Tuning a minibinder against a diguanylate cyclase

The starting design is a helical minibinder of 94 residues that lies across a sheet and a neighboring helix of its target, a diguanylate cyclase from an unclassified Gemmatimonadota bacterium.

Target sequence: MTRSRCIYLDIDHFKQYNDKNGHAEGDAVLVKMARFLMRHVRAEEAVVRVGDDEFLVVLCNSDEDQTEHVVARLSAAAPTSAPVPFSMGWAARRNGETFENTVVRADHQLLAVRVDERRDLQKRRKKARPR

Starting design: SKFKKLFLKLMDEFLEIIEEYEEEVEEVLKKGKSKKKLKKIIKKVKKKMKKKFKKFEKKNGINFKKAPFYFNLEQLIRALLLSNSSFSKAIKLI

Co-folded model of the target and the binder:
């Protein structure tokens, strides 16, 4: 019996980010996002970029509680460690369900994840502020 | 997007391959749990999944080794195998 669970996520306002910062910086953000996700999931789980700004985390044989723990861990780490704001949702593949339909269900449950301002800009602003 | 749909169909095809061999894996697990036989089945299944992936790349004109793709086929194959209870048991025994 196969019980695949996935977390689906996309980067908030990625087109606007690219328009403002250029495509080279956008590509760097995609790399940083993949690294952030890989650091906060288990080694037996997979991170896949499935679109321009879309990622899928494939969770092995996890029950619902374990999936929610991964989601909570990502949400807790994101403010200080994620490169940009993103939204995520998750779903468990039902018996006989396609992955496309599973991802549609996860997409319908996307919730925004807060990310603090970028460290480089914050460091410049903090350094310039009166003490 | 069209790529996302195609990739998710590929994942379904991966599960089909895994499920095709589920009964064979369970038989070995019940009849003495031979690590040698389990390794053979898993190697064959991984080979079939990798072959399916190569066909997907060629058919769609995609090369996952070139930027901007961020993807590890070995990780995906392992995650999908571990999502099957029979293969999960077999992999943990090896």
């Amino acid at each position: 019996m196969t019980r695949s669970r996935c977390i689906y996520l996309d980067i908030d306002h990625f087109k606007q980010y690219n328009d403002k910062n250029g495509h080279a910086e956008g590509d760097a953000v995609l790399v940083k996002m993949a690294r952030f996700l890989m650091r906060h999931v288990r080694a037996e789980e997979a991170v896949v970029r499935v679109g321009d700004d879309e990622f899928l985390v494939v969770l092995c044989n996890s029950d619902e509680d374990q999936t929610e723990h991964v989601v909570a861990r990502l949400s807790a780490a994101a403010p200080t460690s994620a490169p940009v704001p993103f939204s995520m949702g998750w779903a468990a593949r039902r018996n006989g369900e396609t992955f496309e339909n599973t991802v549609v269900r996860a997409d319908h449950q996307l919730l925004a994840v807060r990310v603090d301002e970028r460290r480089d800009l914050q460091k410049r602003r903090k350094k310039a502020r009166p003490r | 997007s069209k790529f996302k749909k195609l990739f998710l169909k590929l994942m379904d095809e991966f599960l089909e391959i895994i499920e095709e061999y589920e009964e064979e894996v369970e038989e070995v697990l019940k009849k003495g749990k031979s690590k040698k036989k389990l390794k053979k089945i898993i190697k064959k299944v991984k080979k079939k999944m990798k072959k399916k992936f190569k066909k997907f790349e060629k058919k769609n004109g995609i090369n996952f080794k070139k930027a901007p793709f961020y993807f590890n086929l070995e990780q995906l194959i392992r995650a999908l195998l571990l999502s099957n209870s029979s293969f999960s048991k077999a992999i943990k025994l090896i």

The binder's first helix runs from target V50 past F99 to the target's N-terminus. Its third helix rests on target A46 and V58, and the loop before that helix follows the strand carrying target R49. All structures and binding changes here are computed by a model, and none is measured.

The first candidate is K5H+P68D+F69W+S83W. K5 and F69 graze the target, P68 hydrogen-bonds through its backbone to target R49, and S83 bonds to target R3 and S4. As a result of these swaps, predicted affinity holds. Both tryptophans find broad packing and H5 bonds to target E100, but the bonds from positions 68 and 83 to R49, R3 and S4 go, so gains may offset losses. The starting design stays.

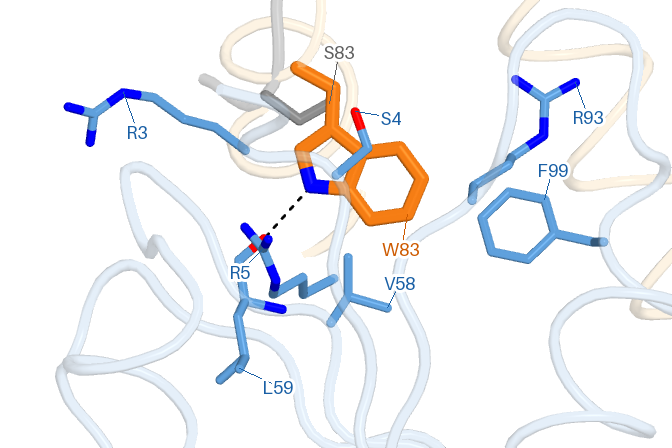
S83W near target R3, S4, V58 and F99, with the old side chain gray, the new one orange and target residues blue. Only one of the repeated predictions is pictured each time, with dashes for its possible hydrogen bonds; the description keeps to bonds found in a majority of the models.

E19R replaces a glutamate that hydrogen-bonds to target T2. Scored against the target, this variant shows no real change in predicted affinity and is set aside. The arginine finds no steady partner, suggesting that the bond contributes little.

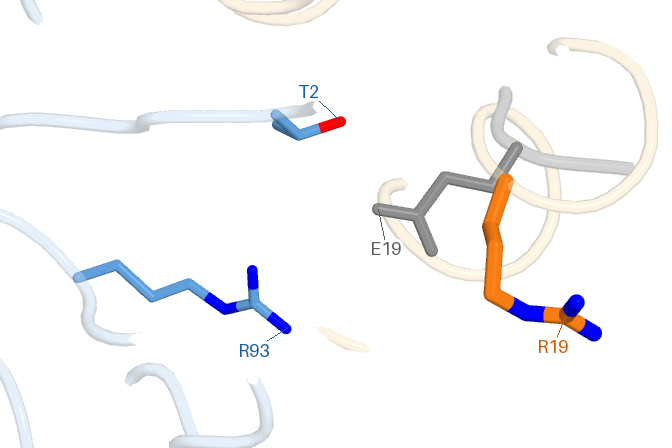
E19R with target T2 and R93.

In Y70F+L76V+L80M+S83L, Y70 starts out against target L30 and V31, with a backbone bond to R49. L76 touches target A46 and V58, L80 touches F99, and S83 bonds to R3 and S4. Introduced into the binder, the swaps give a severely compromised predicted affinity. F70 shifts to target A34 and M38, V76 hardly reaches the sheet, and the hydrogen bonds at 70 and 83 vanish. Any of these could contribute.

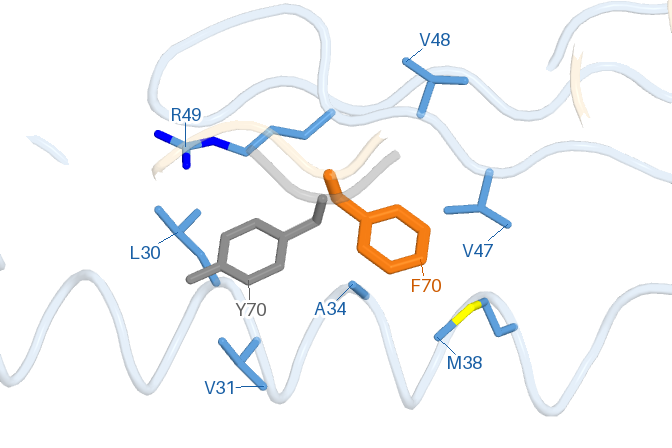
Y70F with target L30, V31, A34, M38 and R49.

D12E lengthens a side chain that lies against target T98 and F99 and bonds to the F99 backbone. Modelled affinity holds as a result, and D12 stays. Glutamate keeps the bond, so either acid seems able to meet the start of this target helix.

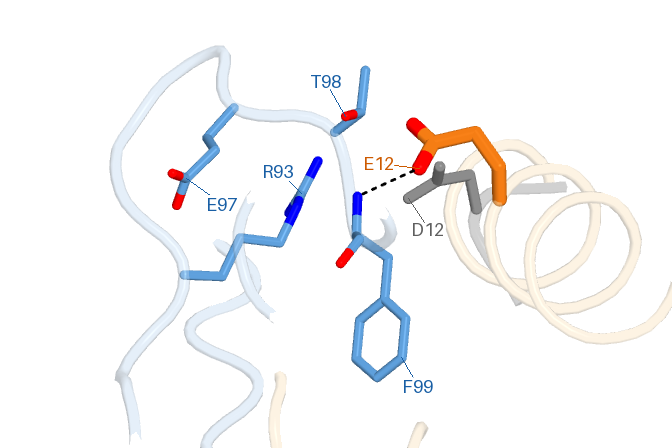
D12E with target T98 and F99.

Y70D removes the ring that rests on target L30, V31 and R49. The variant shows a gain in predicted affinity and becomes the best design so far. D70 keeps only the backbone bond to R49, while binder P68 now touches target G51 and binder Q75 bonds to the target E45 backbone. A smaller side chain may let the loop and adjoining helix settle more comfortably.

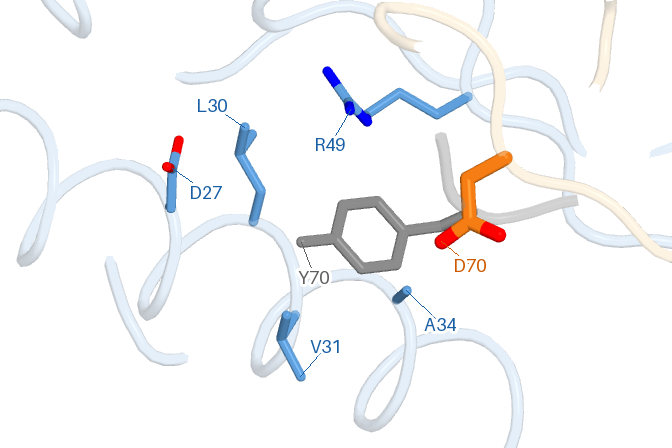
Y70D with target D27, L30, V31 and R49.

L8Y enlarges a residue lying on target F99, E100 and V103. The expected affinity is conserved, and the swap is not kept. Tyrosine touches the same residues, so this patch apparently accepts either shape.

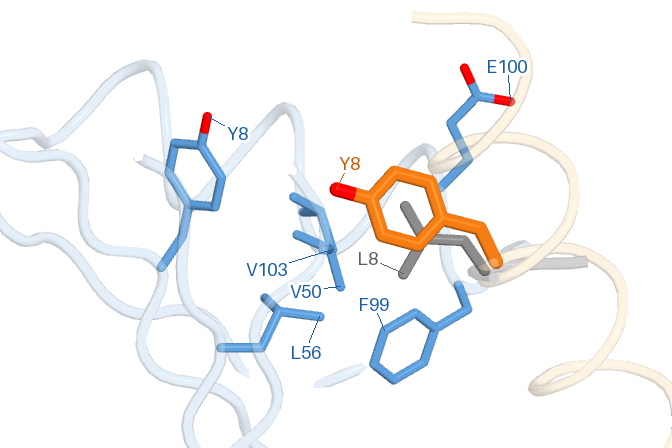
L8Y with target F99, E100 and V103.

Next comes F3A+K4L+L15M+A67K. F3 brushes target V50, K4 contacts target Y8 and V50 and forms a salt bridge with E54, L15 lies on target R93 and F99, and A67 has no steady partner. Predicted affinity holds, so the design is unchanged. L4 trades its polar side-chain links for packing and a backbone bond to V50, M15 keeps leucine's partners, and K67 pairs with target D27. A new salt bridge is evidently no guarantee of progress.

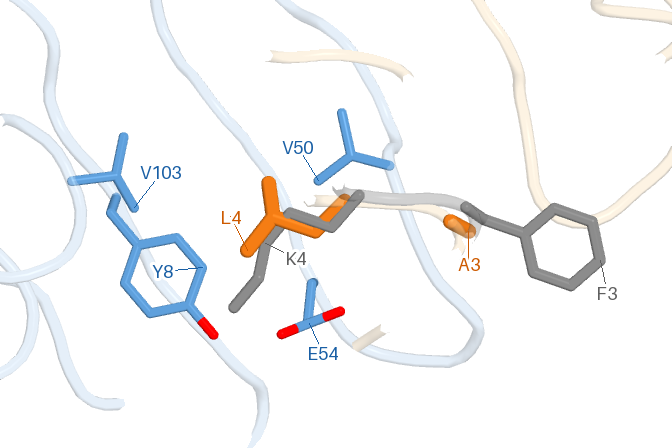
K4L and F3A with target Y8, V50 and E54.

L8Y+V45A+D70S+E74D alters the contact with target F99, E100 and V103, the residue bonded to target R49, and two positions without steady contacts. The model finds no appreciable change in affinity, and D70 remains. Serine preserves the backbone bond, which suggests that the earlier gain owed more to shedding the ring than to adding a charge.

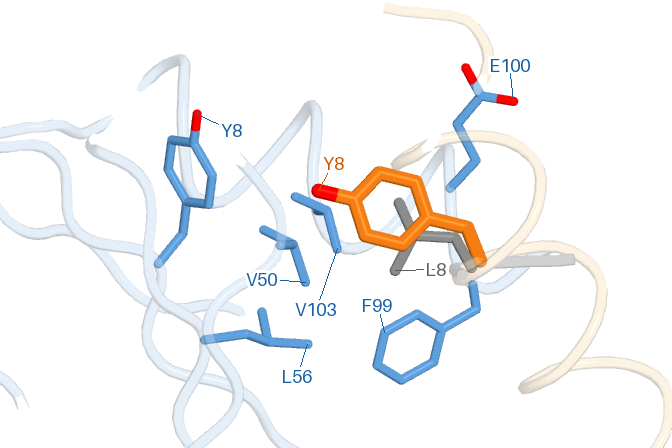
L8Y with target V50, F99, E100 and V103.

In M11Q+P68I+F69D+L80F, M11 begins among target L56, V58 and F99, P68 and F69 line the R49 strand, and L80 touches F99. Together the swaps sharply compromise predicted affinity, and the model cannot place the binder reliably. Putting polar glutamine on a hydrophobic patch is a plausible cause, though the loop changes could matter as much.

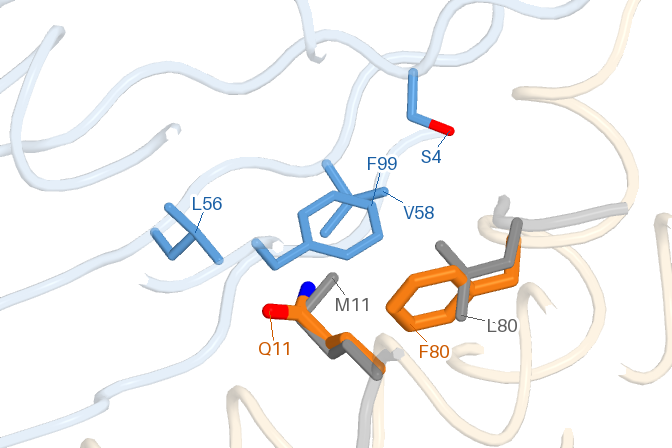
M11Q and L80F with target L56, V58 and F99.

L8Y+L15F+P68G+S83Q changes both leucines of the first helix that meet target F99, the proline bonded to target R49, and the serine bonded to R3 and S4. As a result, computed affinity stays level, and nothing is carried forward. F15 extends to target S4, G68 keeps its backbone bond, and Q83 reaches the backbone of target R5 and L59. Losses elsewhere, including binder M11's contact with target V58, may cancel these additions.

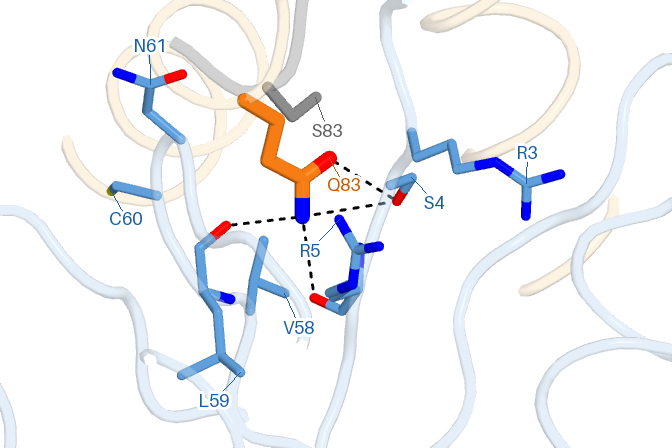
S83Q with target S4, R5 and L59.

K4L alone replaces the lysine that contacts target Y8, V50 and E54. This variant shows no change of note in predicted affinity, and K4 stays. Leucine again lies on Y8 and V50 and bonds to the V50 backbone, apparently a fair exchange for the salt bridge.

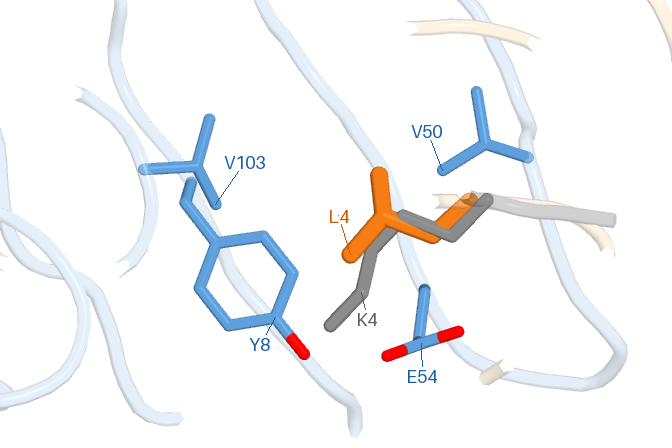
K4L with target Y8, V50 and E54.

S1A+F7L+M11V+A79R changes S1, which skims target V50 and E54, along with F7 on target V48 and V50, M11 on L56, V58 and F99, and A79 on E45 and V58. The resulting affinity is predicted to be greatly compromised, with no trustworthy binding arrangement. Shrinking F7 and M11 may hollow out the interface, while arginine may crowd the space that alanine fits.

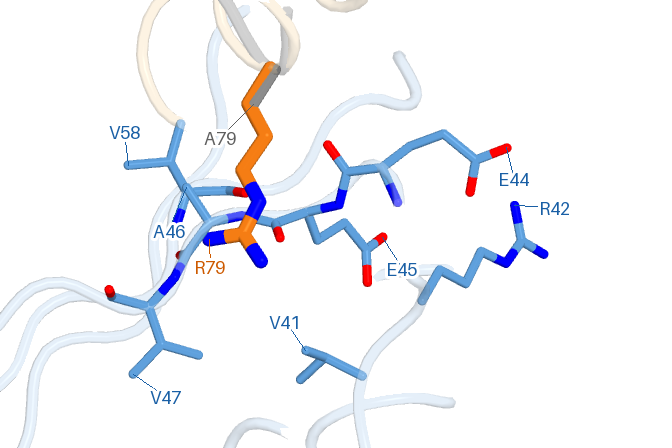
A79R, with the variant laid onto the earlier design's pose, near target E45, A46 and V58.

L8Y+L15Y+L80F+S83Q replaces three leucines that touch target F99 and the serine bonded to target R3 and S4. As a result, predicted affinity increases, and this becomes the best design so far. Y15 spreads over target T2, S4, R93 and F99 and hydrogen-bonds to S4. F80 rests on target V58, and Q83 keeps serine's bonds while reaching C60 and the L59 backbone. The larger side chains probably fill this corner better. L8Y and S83Q have appeared together without a gain, which points toward Y15, F80 or the combination, but neither is isolated.

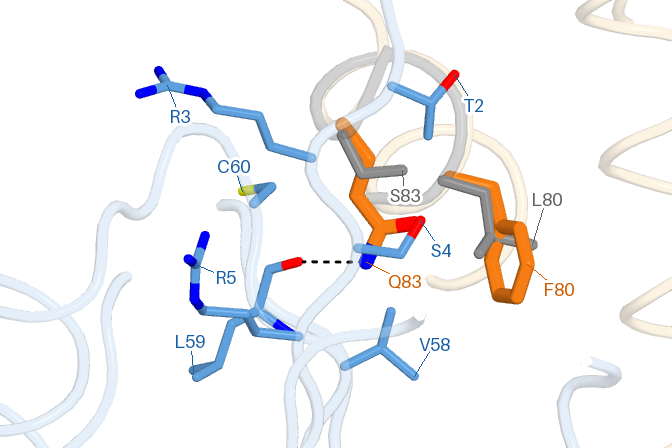
S83Q and L80F with target R3, S4, V58, L59 and C60.

P68A replaces the proline that bonds to target R49 and touches G51. Scored against the target, it shows a loss in predicted affinity and is dropped. Binder positions 68 and 70 both lose their backbone bonds to R49, suggesting that the loop slips off the strand.

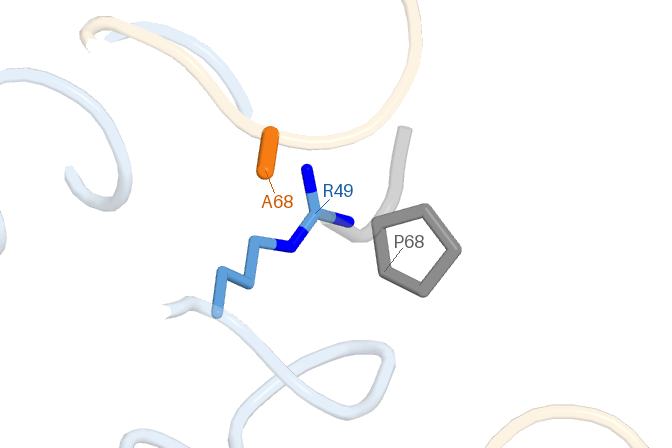
P68A beside target R49, with the old binder laid onto the new pose.

P68G strips the side chain from that same proline. Predicted affinity is conserved, and P68 stays. The bond to target R49 survives, so glycine may permit a loop shape that proline supports and alanine disfavors. Aspartate also lost this bond in the first candidate, where other swaps may have masked the cost.

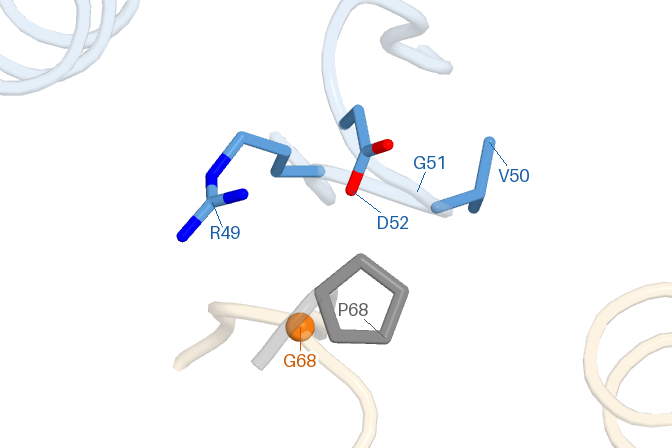
P68G with target R49, V50 and G51.

In F7L+M11I+E22N+L76I, F7 starts on target V48 and V50, M11 on F99 and L76 on A46, while E22 bonds to the target M1 backbone. As a result of the swaps, modelled affinity decreases, and they are discarded. L7 no longer reaches V48, I11 still touches F99, I76 moves to V48, and N22 loses its partner. Binder Y15 also gives up its bond to target S4, so the first helix may sit less well.

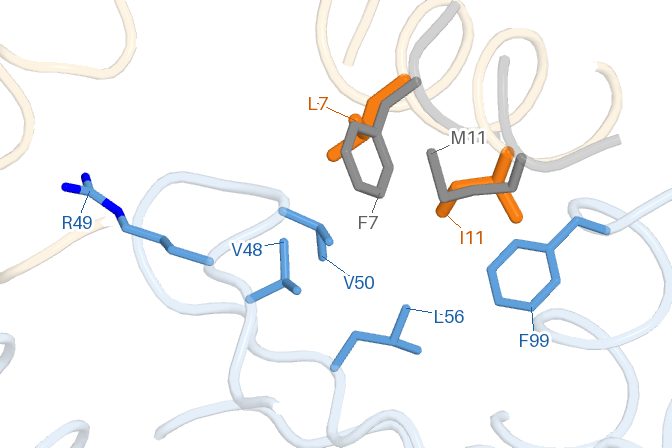
F7L and M11I with target V48, V50 and F99.

K5V shortens a lysine that leans on target E100. The variant shows essentially no change in predicted affinity and is not kept. Valine touches E100 too, so the positive charge seems dispensable.

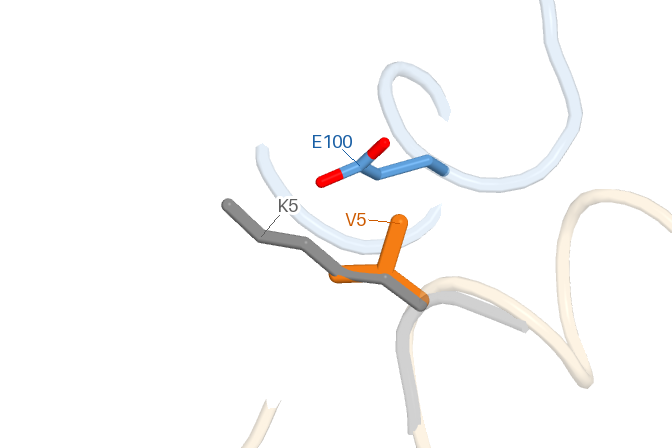
K5V with target E100.

The best design overall carries L8Y+L15Y+Y70D+L80F+Q83 in place of the starting residues, the last arising from S83Q. It is predicted to bind far better than the start, and the model is confident in its interface.

Final design: SKFKKLFYKLMDEFYEIIEEYEEEVEEVLKKGKSKKKLKKIIKKVKKKMKKKFKKFEKKNGINFKKAPFDFNLEQLIRAFLLQNSSFSKAIKLI

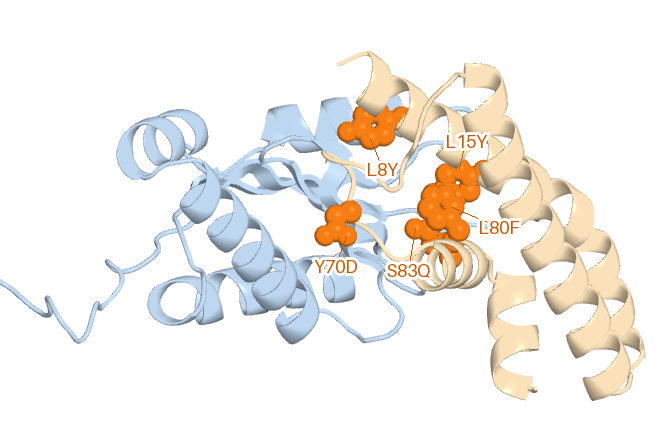
The final complex, with the target pale blue, the binder pale orange and side chains that differ from the start as orange spheres.

The predictions favor a binder that covers the hydrophobic surface of target V48, V50, V58 and F99. They support keeping F7 and M11, with L76 and a small A79 against the sheet. Every candidate that replaces one of these fares worse, although always alongside other swaps. Near the target's N-terminus, they favor Y15, F80 and Q83 as a group, combining aromatic packing with hydrogen bonds to target S4 and nearby backbone. Position 12 takes either acid to meet the F99 backbone, and position 8 takes leucine or tyrosine.

Along target R49, the predictions favor a loop that keeps its backbone bonds, with proline or glycine at 68 and a small polar residue at 70. The charges at binder positions 4, 5 and 19 appear to matter little. The changes to avoid are alanine at 68, an aromatic ring at 70, and combinations that shrink the central hydrophobic residues or make them polar.